# Changing a minibinder against the sulfur reduction protein DsrE

The target is the bacterial sulfur reduction protein DsrE.

Target sequence: MAGKFCVSITNSQKDPDKVTVGFVVANAALGSEKDTMVFLSTDGVWAAVPGEAEKLNVGEPFAPLKDLMDKFVAGGGKILVCNPCLRFRKINPEKLIPGAVAAGGAALVEFLADGTPCISY

Starting binder sequence: SSSEERFFRRIIDNMRFNPNDEEQFRVLREVFEHLIEWLREQFGLSDEQVRRLRRQFRDFLRRYAEES

Modelled complex:
């Protein structure tokens, strides 16, 4: 295994550029054979709600956000979603898109524990 | 600048990371080399265009480290 990489995304509805470029980089990390997690927190959690990614497209030259997210999951990427952030927004953590899992801080800490490189959007 | 350069600019200008982690810089360079090669294939970039993207990324990393 070539290593781990994390992309932390805190913006989706508030700044659709950020969630799109975050998934572009996450897919590039998968292409570099990194074990890659995307962590969605605060406003970023909306991207994991069914039907929401389709509202956030930023247009050419970027692919549609849902296509980027589907490619990431199909490539073995992990999407973790901040459970307290979902609860604050009254989003049901059991009704997220396929491939996204609501998680507490322990899961994130475990992934990052060995000094995993992490960038933020 | 070209649309590809503006696309790449949006990716790097929005990125944040820990400037005190040298291993993070090394891994980030690897990931971004893959991204730049993907852009070459996707948009048919010339060698000159690829060199400009690499320079843009290097200059970004340098400025980011200086601001920390």
């Amino acid at each position: 295994m070539a290593g781990k990489f994390c992309v932390s995304i805190t913006n989706s509805q508030k700044d659709p550029d950020k969630v799109t470029v975050g998934f572009v980089v996450a897919n590039a990390a998968l292409g570099s054979e990194k074990d890659t997690m995307v962590f969605l927190s605060t406003d970023g959690v909306w991207a994991a709600v069914p039907g929401e990614a389709e509202k956030l497209n930023v247009g050419e030259p970027f692919a549609p956000l849902k296509d980027l997210m589907d490619k990431f999951v199909a490539g073995g990427g992990k999407i973790l979603v901040c459970n307290p952030c979902l609860r604050f927004r009254k989003i049901n953590p059991e009704k997220l898109i396929p491939g996204a899992v609501a998680a507490g801080g322990a899961a994130l800490v475990e992934f990052l524990a060995d000094g995993t490189p992490c960038i933020s959007y | 600048s070209s649309s590809e350069e503006r696309f790449f600019r949006r990716i790097i200008d929005n990125m944040r990371f820990n400037p005190n982690d040298e291993e993070q810089f090394r891994v980030l360079r690897e990931v971004f080399e893959h991204l730049i090669e993907w852009l070459r294939e996707q948009f048919g970039l010339s060698d000159e265009q690829v060199r400009r993207l690499r320079r843009q990324f290097r200059d970004f990393l340098r400025r980011y480290a200086e601001e920390s």

However plausible they seem, all structures and binding effects here are computed predictions, not measurements.

## W38K

With W38K, the predicted affinity of the binder for the target rises. Position 38, in the binder's second helix, makes no lasting target contact as either tryptophan or lysine. The binder shifts on the target, but no direct interaction explains the gain. This mutant becomes the running best.

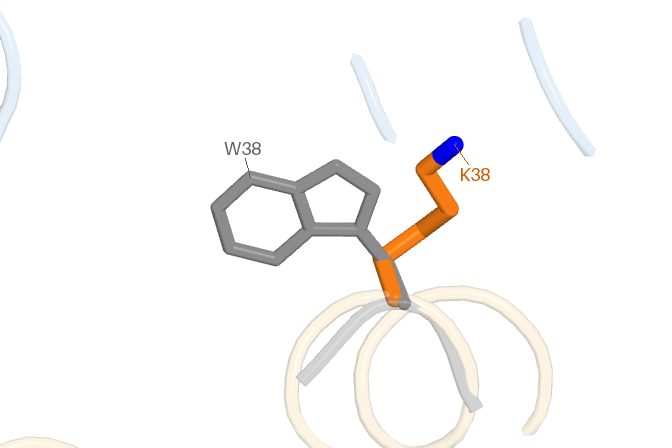
W38K, with the old side chain in gray and the new in orange; target residues, blue in close-ups, are too distant to appear here. These views use one predicted model apiece and draw its polar contacts as dashes; a bond that most other predictions lack is treated as absent in the text.

## V31L

What happens to modelled binding with V31L is that it goes down sharply. Val31, in the binder's second helix, rests against target Phe5, Ala28 and Ala29, whereas leucine meets target Val21 in a different binding arrangement. The original site probably lacks room for the longer side chain. Val31 stays.

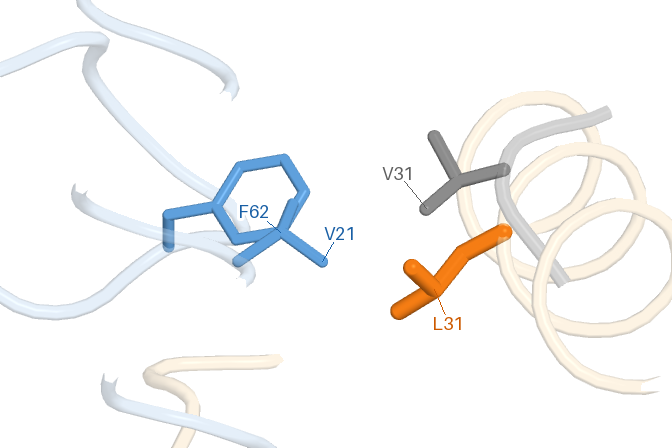
V31L with target Val21 and Phe62, the old binder superimposed on the new pose.

## I11W and L28I

Our model suggests that I11W with L28I greatly hinders recognition of the target. In the binder's first helix, Ile11 touches target Val21 and forms a backbone hydrogen bond with target Tyr121; in its second, Leu28 meets target Phe5. The mutant cannot be placed reliably. Tryptophan may be too bulky, but the two effects cannot be separated, and both changes are dropped.

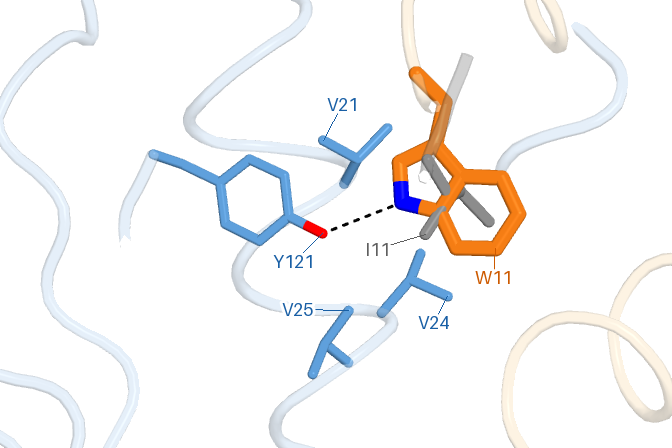
I11W with target Val21, Val24, Val25 and Tyr121.

## R16P and F43A

Predicted affinity for the target after R16P and F43A: greatly reduced. Arg16, in the binder's loop, forms a hydrogen bond between its backbone and that of target Ser120, while Phe43 in the second helix lies against target Pro61. No dependable complex emerges for the mutant. Proline could disrupt the backbone pairing and alanine removes an aromatic surface, so either may be responsible. Neither is kept.

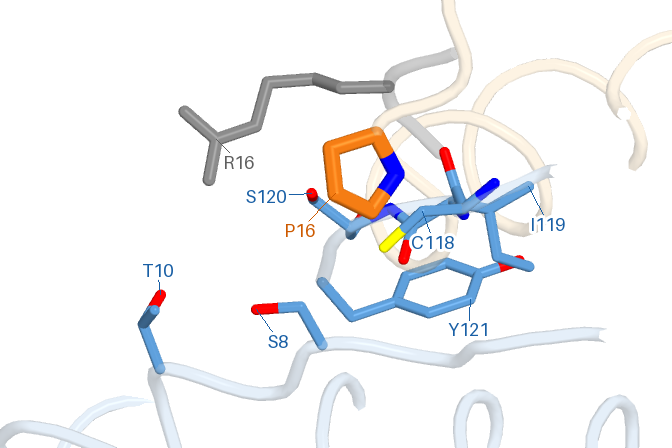
R16P superimposed on the earlier pose, near target Cys118, Ile119, Ser120 and Tyr121.

## L28Y

The computed affinity conferred by L28Y trails that of the running best by a wide margin. Binder Leu28 makes a nonpolar contact with target Phe5, and with tyrosine the binder's placement becomes uncertain. A larger ring with a polar tip may suit this patch less well. Leu28 stays.

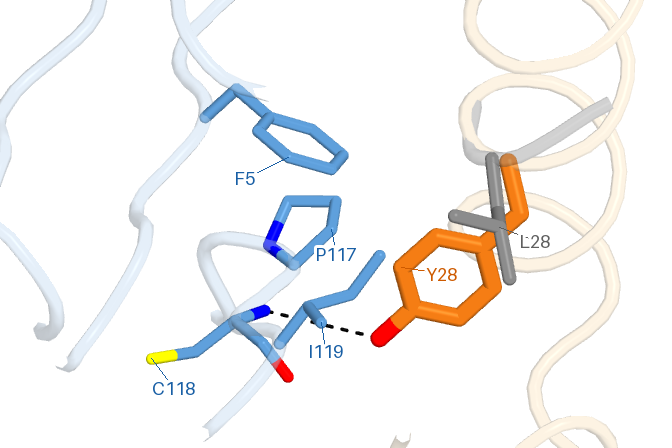
L28Y with target Phe5, Pro117, Cys118 and Ile119.

## R10T

Bottom line on R10T: improved predicted binding. Arg10, in the binder's first helix, forms a salt bridge with target Asp17. Threonine instead nestles against target Asp17, Val21 and Phe62, and binder Phe7 gains contact with target Val24. A compact side chain seems to let this region fit more snugly, outweighing the lost charge pair. R10T joins W38K in the running best.

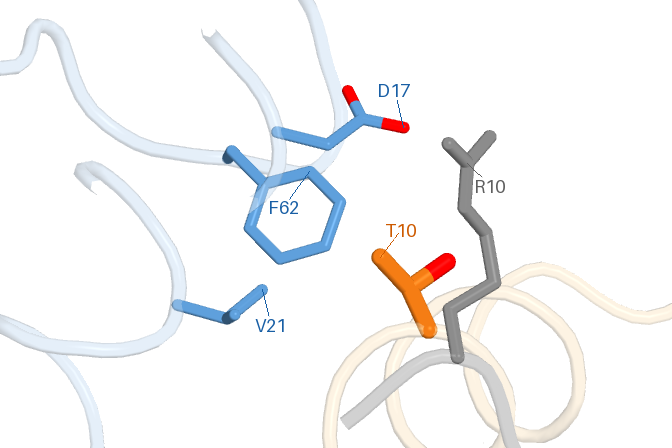
R10T with target Asp17, Val21 and Phe62.

## F7L and N14I

With F7L and N14I, the expected affinity of the binder for the target falls steeply. In the binder's first helix, Phe7 covers target Val24, Pro61 and Phe62, and Asn14 lies against target Lys18 and Tyr121. The mutant has no trustworthy placement, leaving open whether losing the ring or the polar amide matters more. Both changes are discarded.

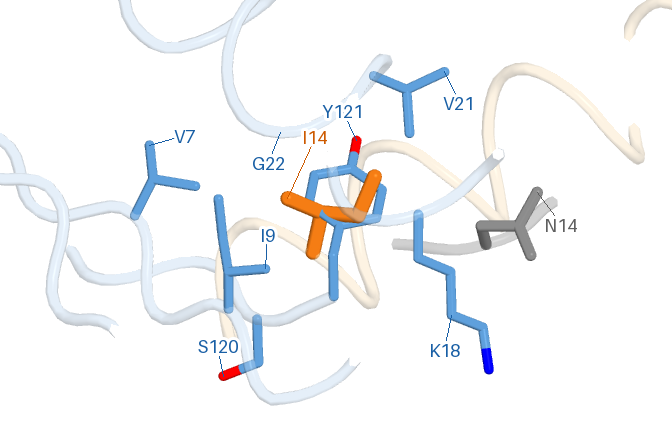
N14I superimposed on the earlier pose, near target Lys18, Val21, Ser120 and Tyr121.

## N14S

With N14S, what happens to predicted binding is that it goes far down. Serine keeps the asparagine's contact with target Tyr121 but not with Lys18, and binder Thr10 loses target Asp17, Val21 and Phe62. The asparagine may therefore help seat this whole stretch of helix. Asn14 stays.

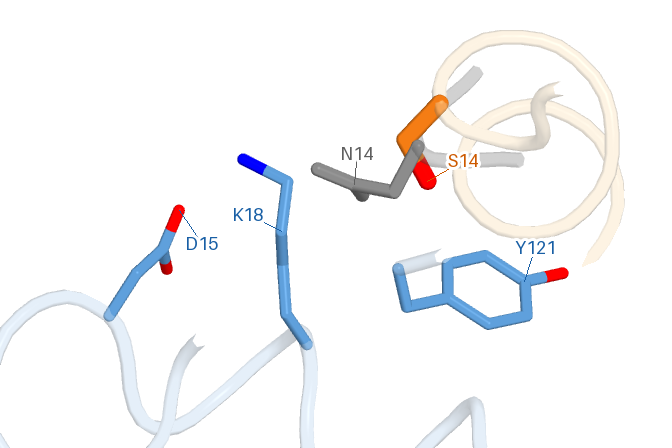
N14S with target Asp15, Lys18 and Tyr121.

## L39M and S68N

Our model suggests that L39M with S68N greatly enhances recognition of the target. Neither position 39, in the binder's second helix, nor position 68, at its end, touches the target consistently before or after. Elsewhere, binder Gln24 moves its hydrogen bond from the backbone of target Gly115 to that of Cys118. The effect may be indirect, and neither change can be credited alone. Both enter the running best.

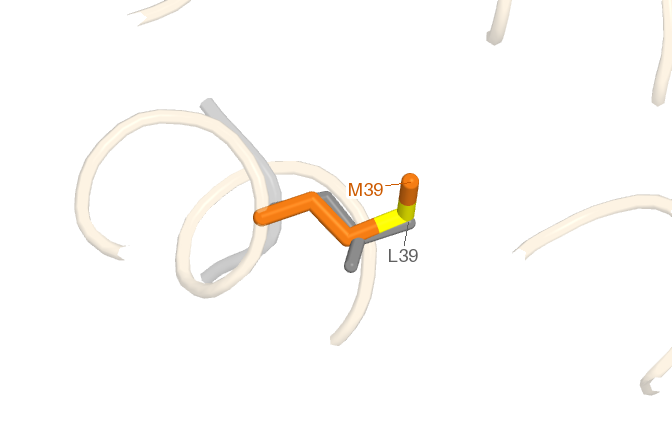
L39M, with no target residue near enough to be drawn.

## F7W

Modelled affinity for the target after F7W: much reduced. At binder position 7, tryptophan keeps target Phe62 but trades Val24 and Pro61 for Asp17, Val21 and Val58. Binder Thr10 loses target Val21 and Phe62, and binder Gln42 loses its hydrogen bond to the backbone of target Pro61. The larger ring appears to unsettle its neighbours, at a cost that a new backbone hydrogen bond between binder Glu30 and target Ser32 does not repay. Phe7 stays.

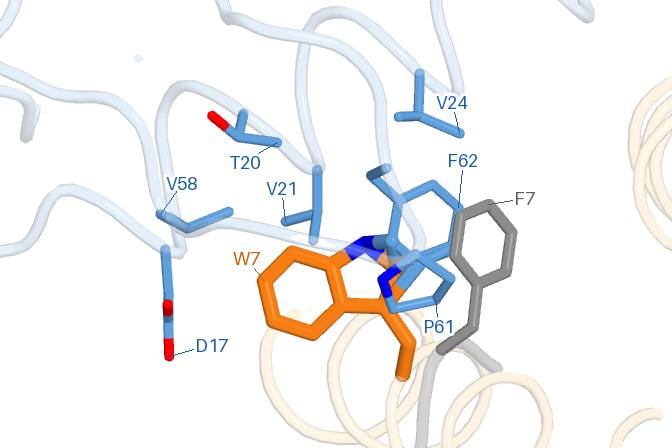
F7W with target Asp17, Val21, Val24, Val58, Pro61 and Phe62.

## H34D

The predicted affinity conferred by H34D falls far short of that of the running best. His34, in the binder's second helix, lies over target Ala28 and Gly31. Aspartate only grazes target Tyr121, with the binder in a different arrangement. A short, charged side chain is probably a poor cover for those small, uncharged residues. His34 stays.

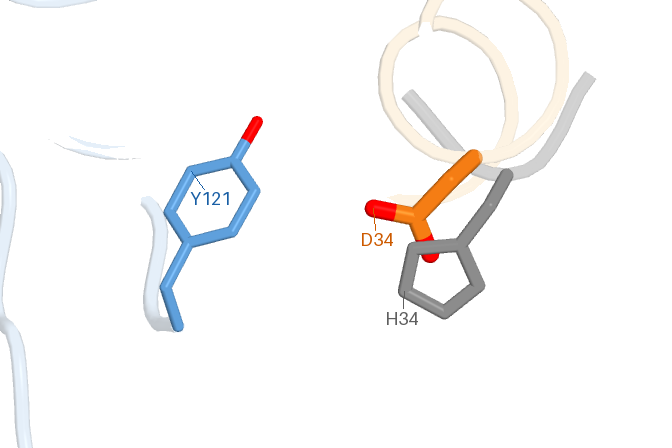
H34D with target Tyr121, the old binder superimposed on the new pose.

## Q42M

Bottom line on Q42M: much poorer computed binding. Gln42, in the binder's second helix, hydrogen-bonds to the backbone of target Pro61. Methionine cannot donate that bond and leans on target Phe62 instead. The binder shifts: its first helix gains contacts with target Val21, Val25 and Ser120, but its Phe7 leaves target Pro61 and its Thr10 leaves target Asp17 and Val21. The hydrogen bond likely helps hold the alignment, and Gln42 stays.

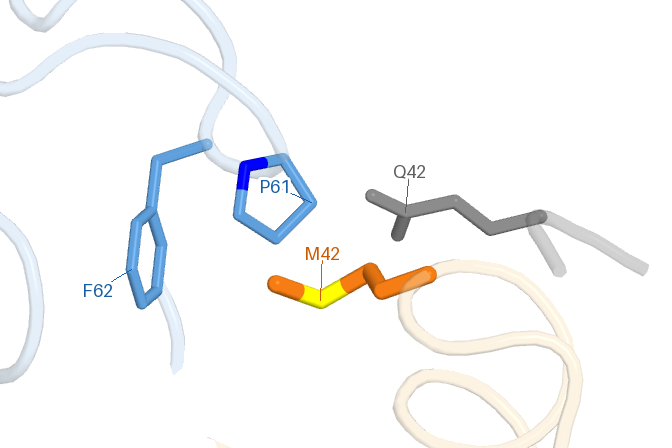
Q42M with target Pro61 and Phe62.

## E23F

With E23F, the binder's predicted affinity for the target falls a long way. Glu23, in the binder's second helix, only brushes target Pro117, yet phenylalanine leaves the binder without a reliable placement. So faint a contact does not explain the loss. Glu23 stays.

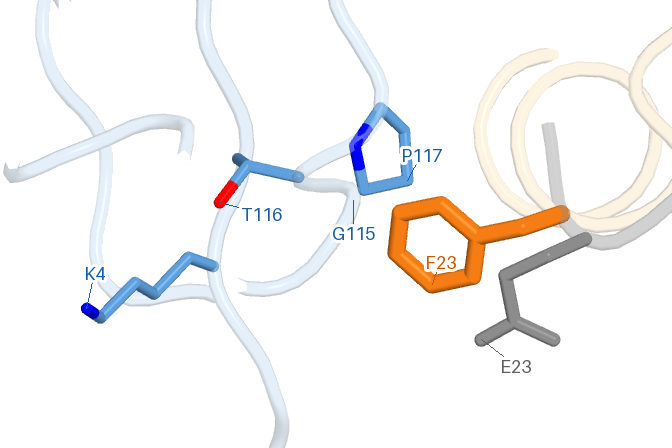
E23F superimposed on the earlier pose, near target Lys4, Gly115, Thr116 and Pro117.

## T10W and L28Y

What happens to computed binding with T10W and L28Y is that it drops heavily. At binder position 10, tryptophan keeps target Asp17 and Val21 but exchanges Phe62 for Lys18, which binder Asn14 no longer touches. Binder Tyr28 retains leucine's contacts with target Phe5 and Ile119, adding Pro117 and a hydrogen bond to the Cys118 backbone. Binder Gln24 switches back from target Cys118 to Gly115, and binder Glu30 gains a backbone hydrogen bond with target Ser32.

Tyrosine can thus be accommodated here, but both new rings seem to take over contacts from their neighbours. Neither change is kept.

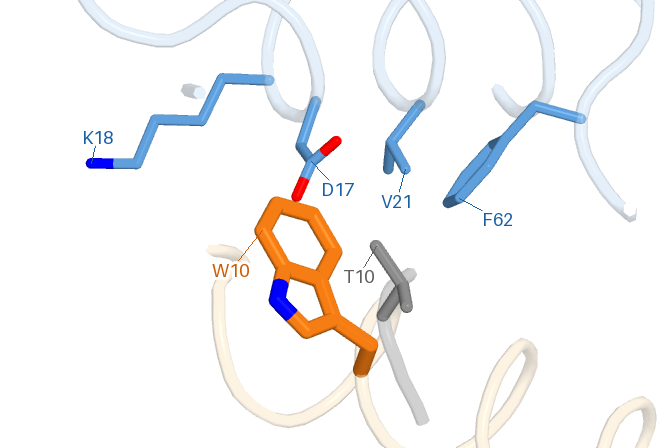
T10W with target Asp17, Lys18, Val21 and Phe62.

## F7R

Our model suggests that F7R strongly hinders recognition of the target. At binder position 7, arginine still reaches target Pro61 and Phe62 but loses Val24. Binder Thr10 parts from target Val21, and binder Gln42 loses its bond to target Pro61. A flexible, charged chain apparently cannot match phenylalanine's fit to this nonpolar patch. Phe7 stays.

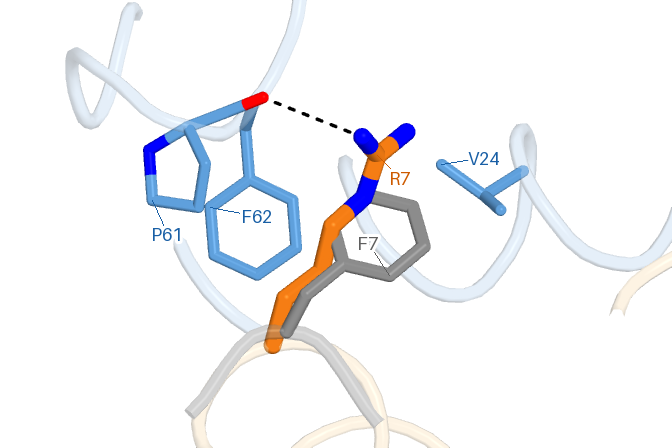
F7R with target Val24, Pro61 and Phe62.

## I11M and L35M

Expected affinity for the target after I11M and L35M: sharply reduced. Binder Met11 preserves isoleucine's contacts and adds target Val25, while Met35, in the second helix, keeps target Ala28 and adds Val24. Binder Glu4 also gains target Pro61. However, binder Phe7 loses target Val24, and binder Thr10 loses target Asp17 and Val21. The longer side chains may displace better contacts, though neither is tested alone. Both changes are dropped.

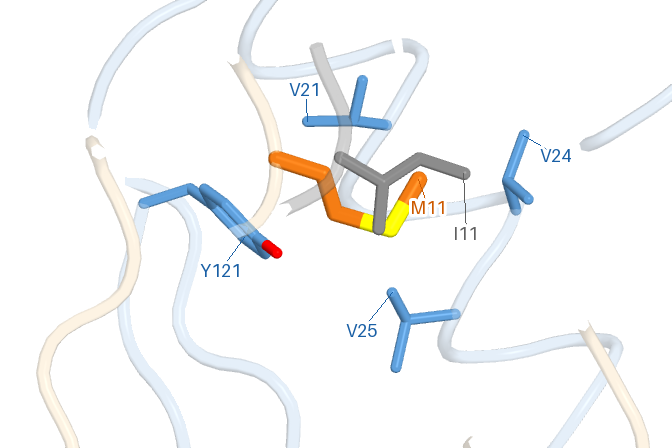
I11M with target Val21, Val24, Val25 and Tyr121.

## N14M

The modelled affinity conferred by N14M lags far behind that of the running best. Binder Asn14 sits against target Lys18 and Tyr121, whereas methionine yields no convincing complex. Taken with the serine mutant, this suggests that the site is selective for size and perhaps polarity. Asn14 stays.

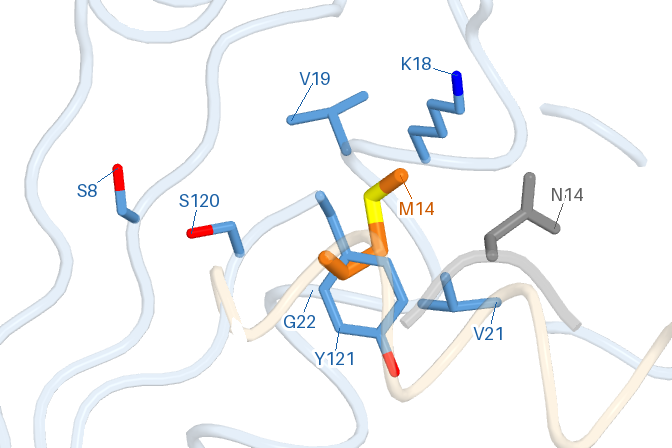
N14M superimposed on the earlier pose, near target Lys18, Val21, Ser120 and Tyr121.

## N14E and E30A

Bottom line on N14E and E30A: far poorer predicted binding. The changes replace binder Asn14, beside target Lys18 and Tyr121, with a longer, charged residue and remove the salt bridge from Glu30, in the binder's second helix, to target Lys34. The mutant's position on the target is uncertain, and either change could be the cause. Neither is kept.

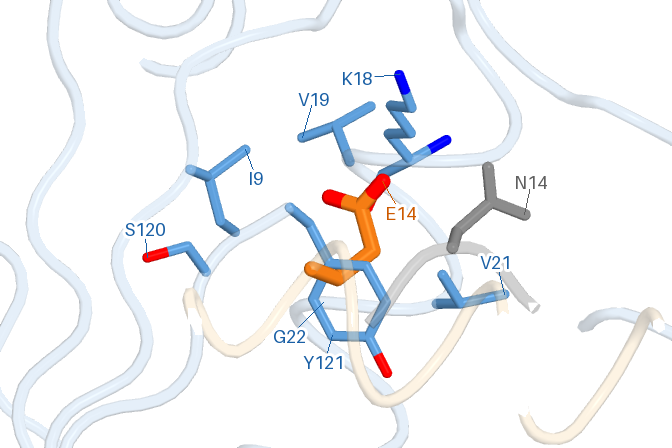
N14E superimposed on the earlier pose, near target Lys18, Val21, Ser120 and Tyr121.

## The resulting design

The best design overall carries R10T, W38K, L39M and S68N. It is predicted to bind far better than the starting binder, through a confidently modelled interface.

Final binder sequence: SSSEERFFRTIIDNMRFNPNDEEQFRVLREVFEHLIEKMREQFGLSDEQVRRLRRQFRDFLRRYAEEN

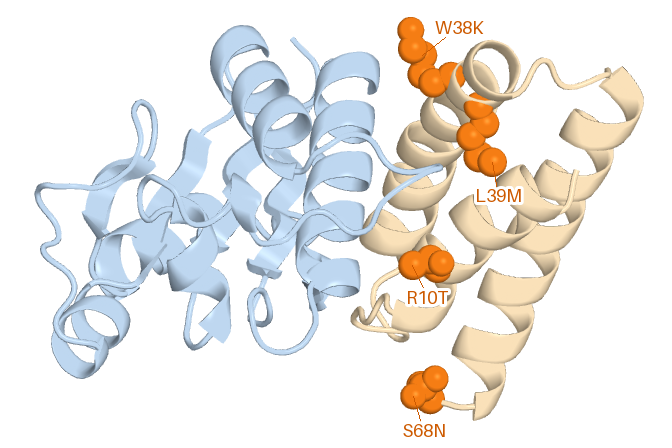
The final complex, with the target in pale blue, the binder in pale orange and the changed side chains as orange spheres.

## What DsrE wants from a binder

In the binder's first helix, the predictions favor phenylalanine at position 7 against target Val24, Pro61 and Phe62, a compact threonine at 10, and asparagine at 14 against target Lys18 and Tyr121. Binder Ile11 covers target Val21. In the binder's loop, nonpolar Met15 and Phe17 meet target Ile119, while Arg16 pairs with the backbone of target Ser120.

In the second helix, they favor modestly sized nonpolar residues, notably Leu28 and Val31 against target Phe5, with His34 over target Ala28 and Gly31. Binder Val27, Phe32, Leu35 and Phe43 extend this face. Around it, polar Gln24 and Gln42 bond to the target's backbone and Glu30 pairs with target Lys34, though of these three only Gln42 is tested alone.

The predictions disfavor extra bulk at positions that already fit, charge at binder positions 7 and 34, and phenylalanine at 23. Added contacts are no guarantee of improvement when established ones are lost. Positions without steady target contact also deserve attention, since the predictions favor binder Lys38 and the pairing of Met39 with Asn68.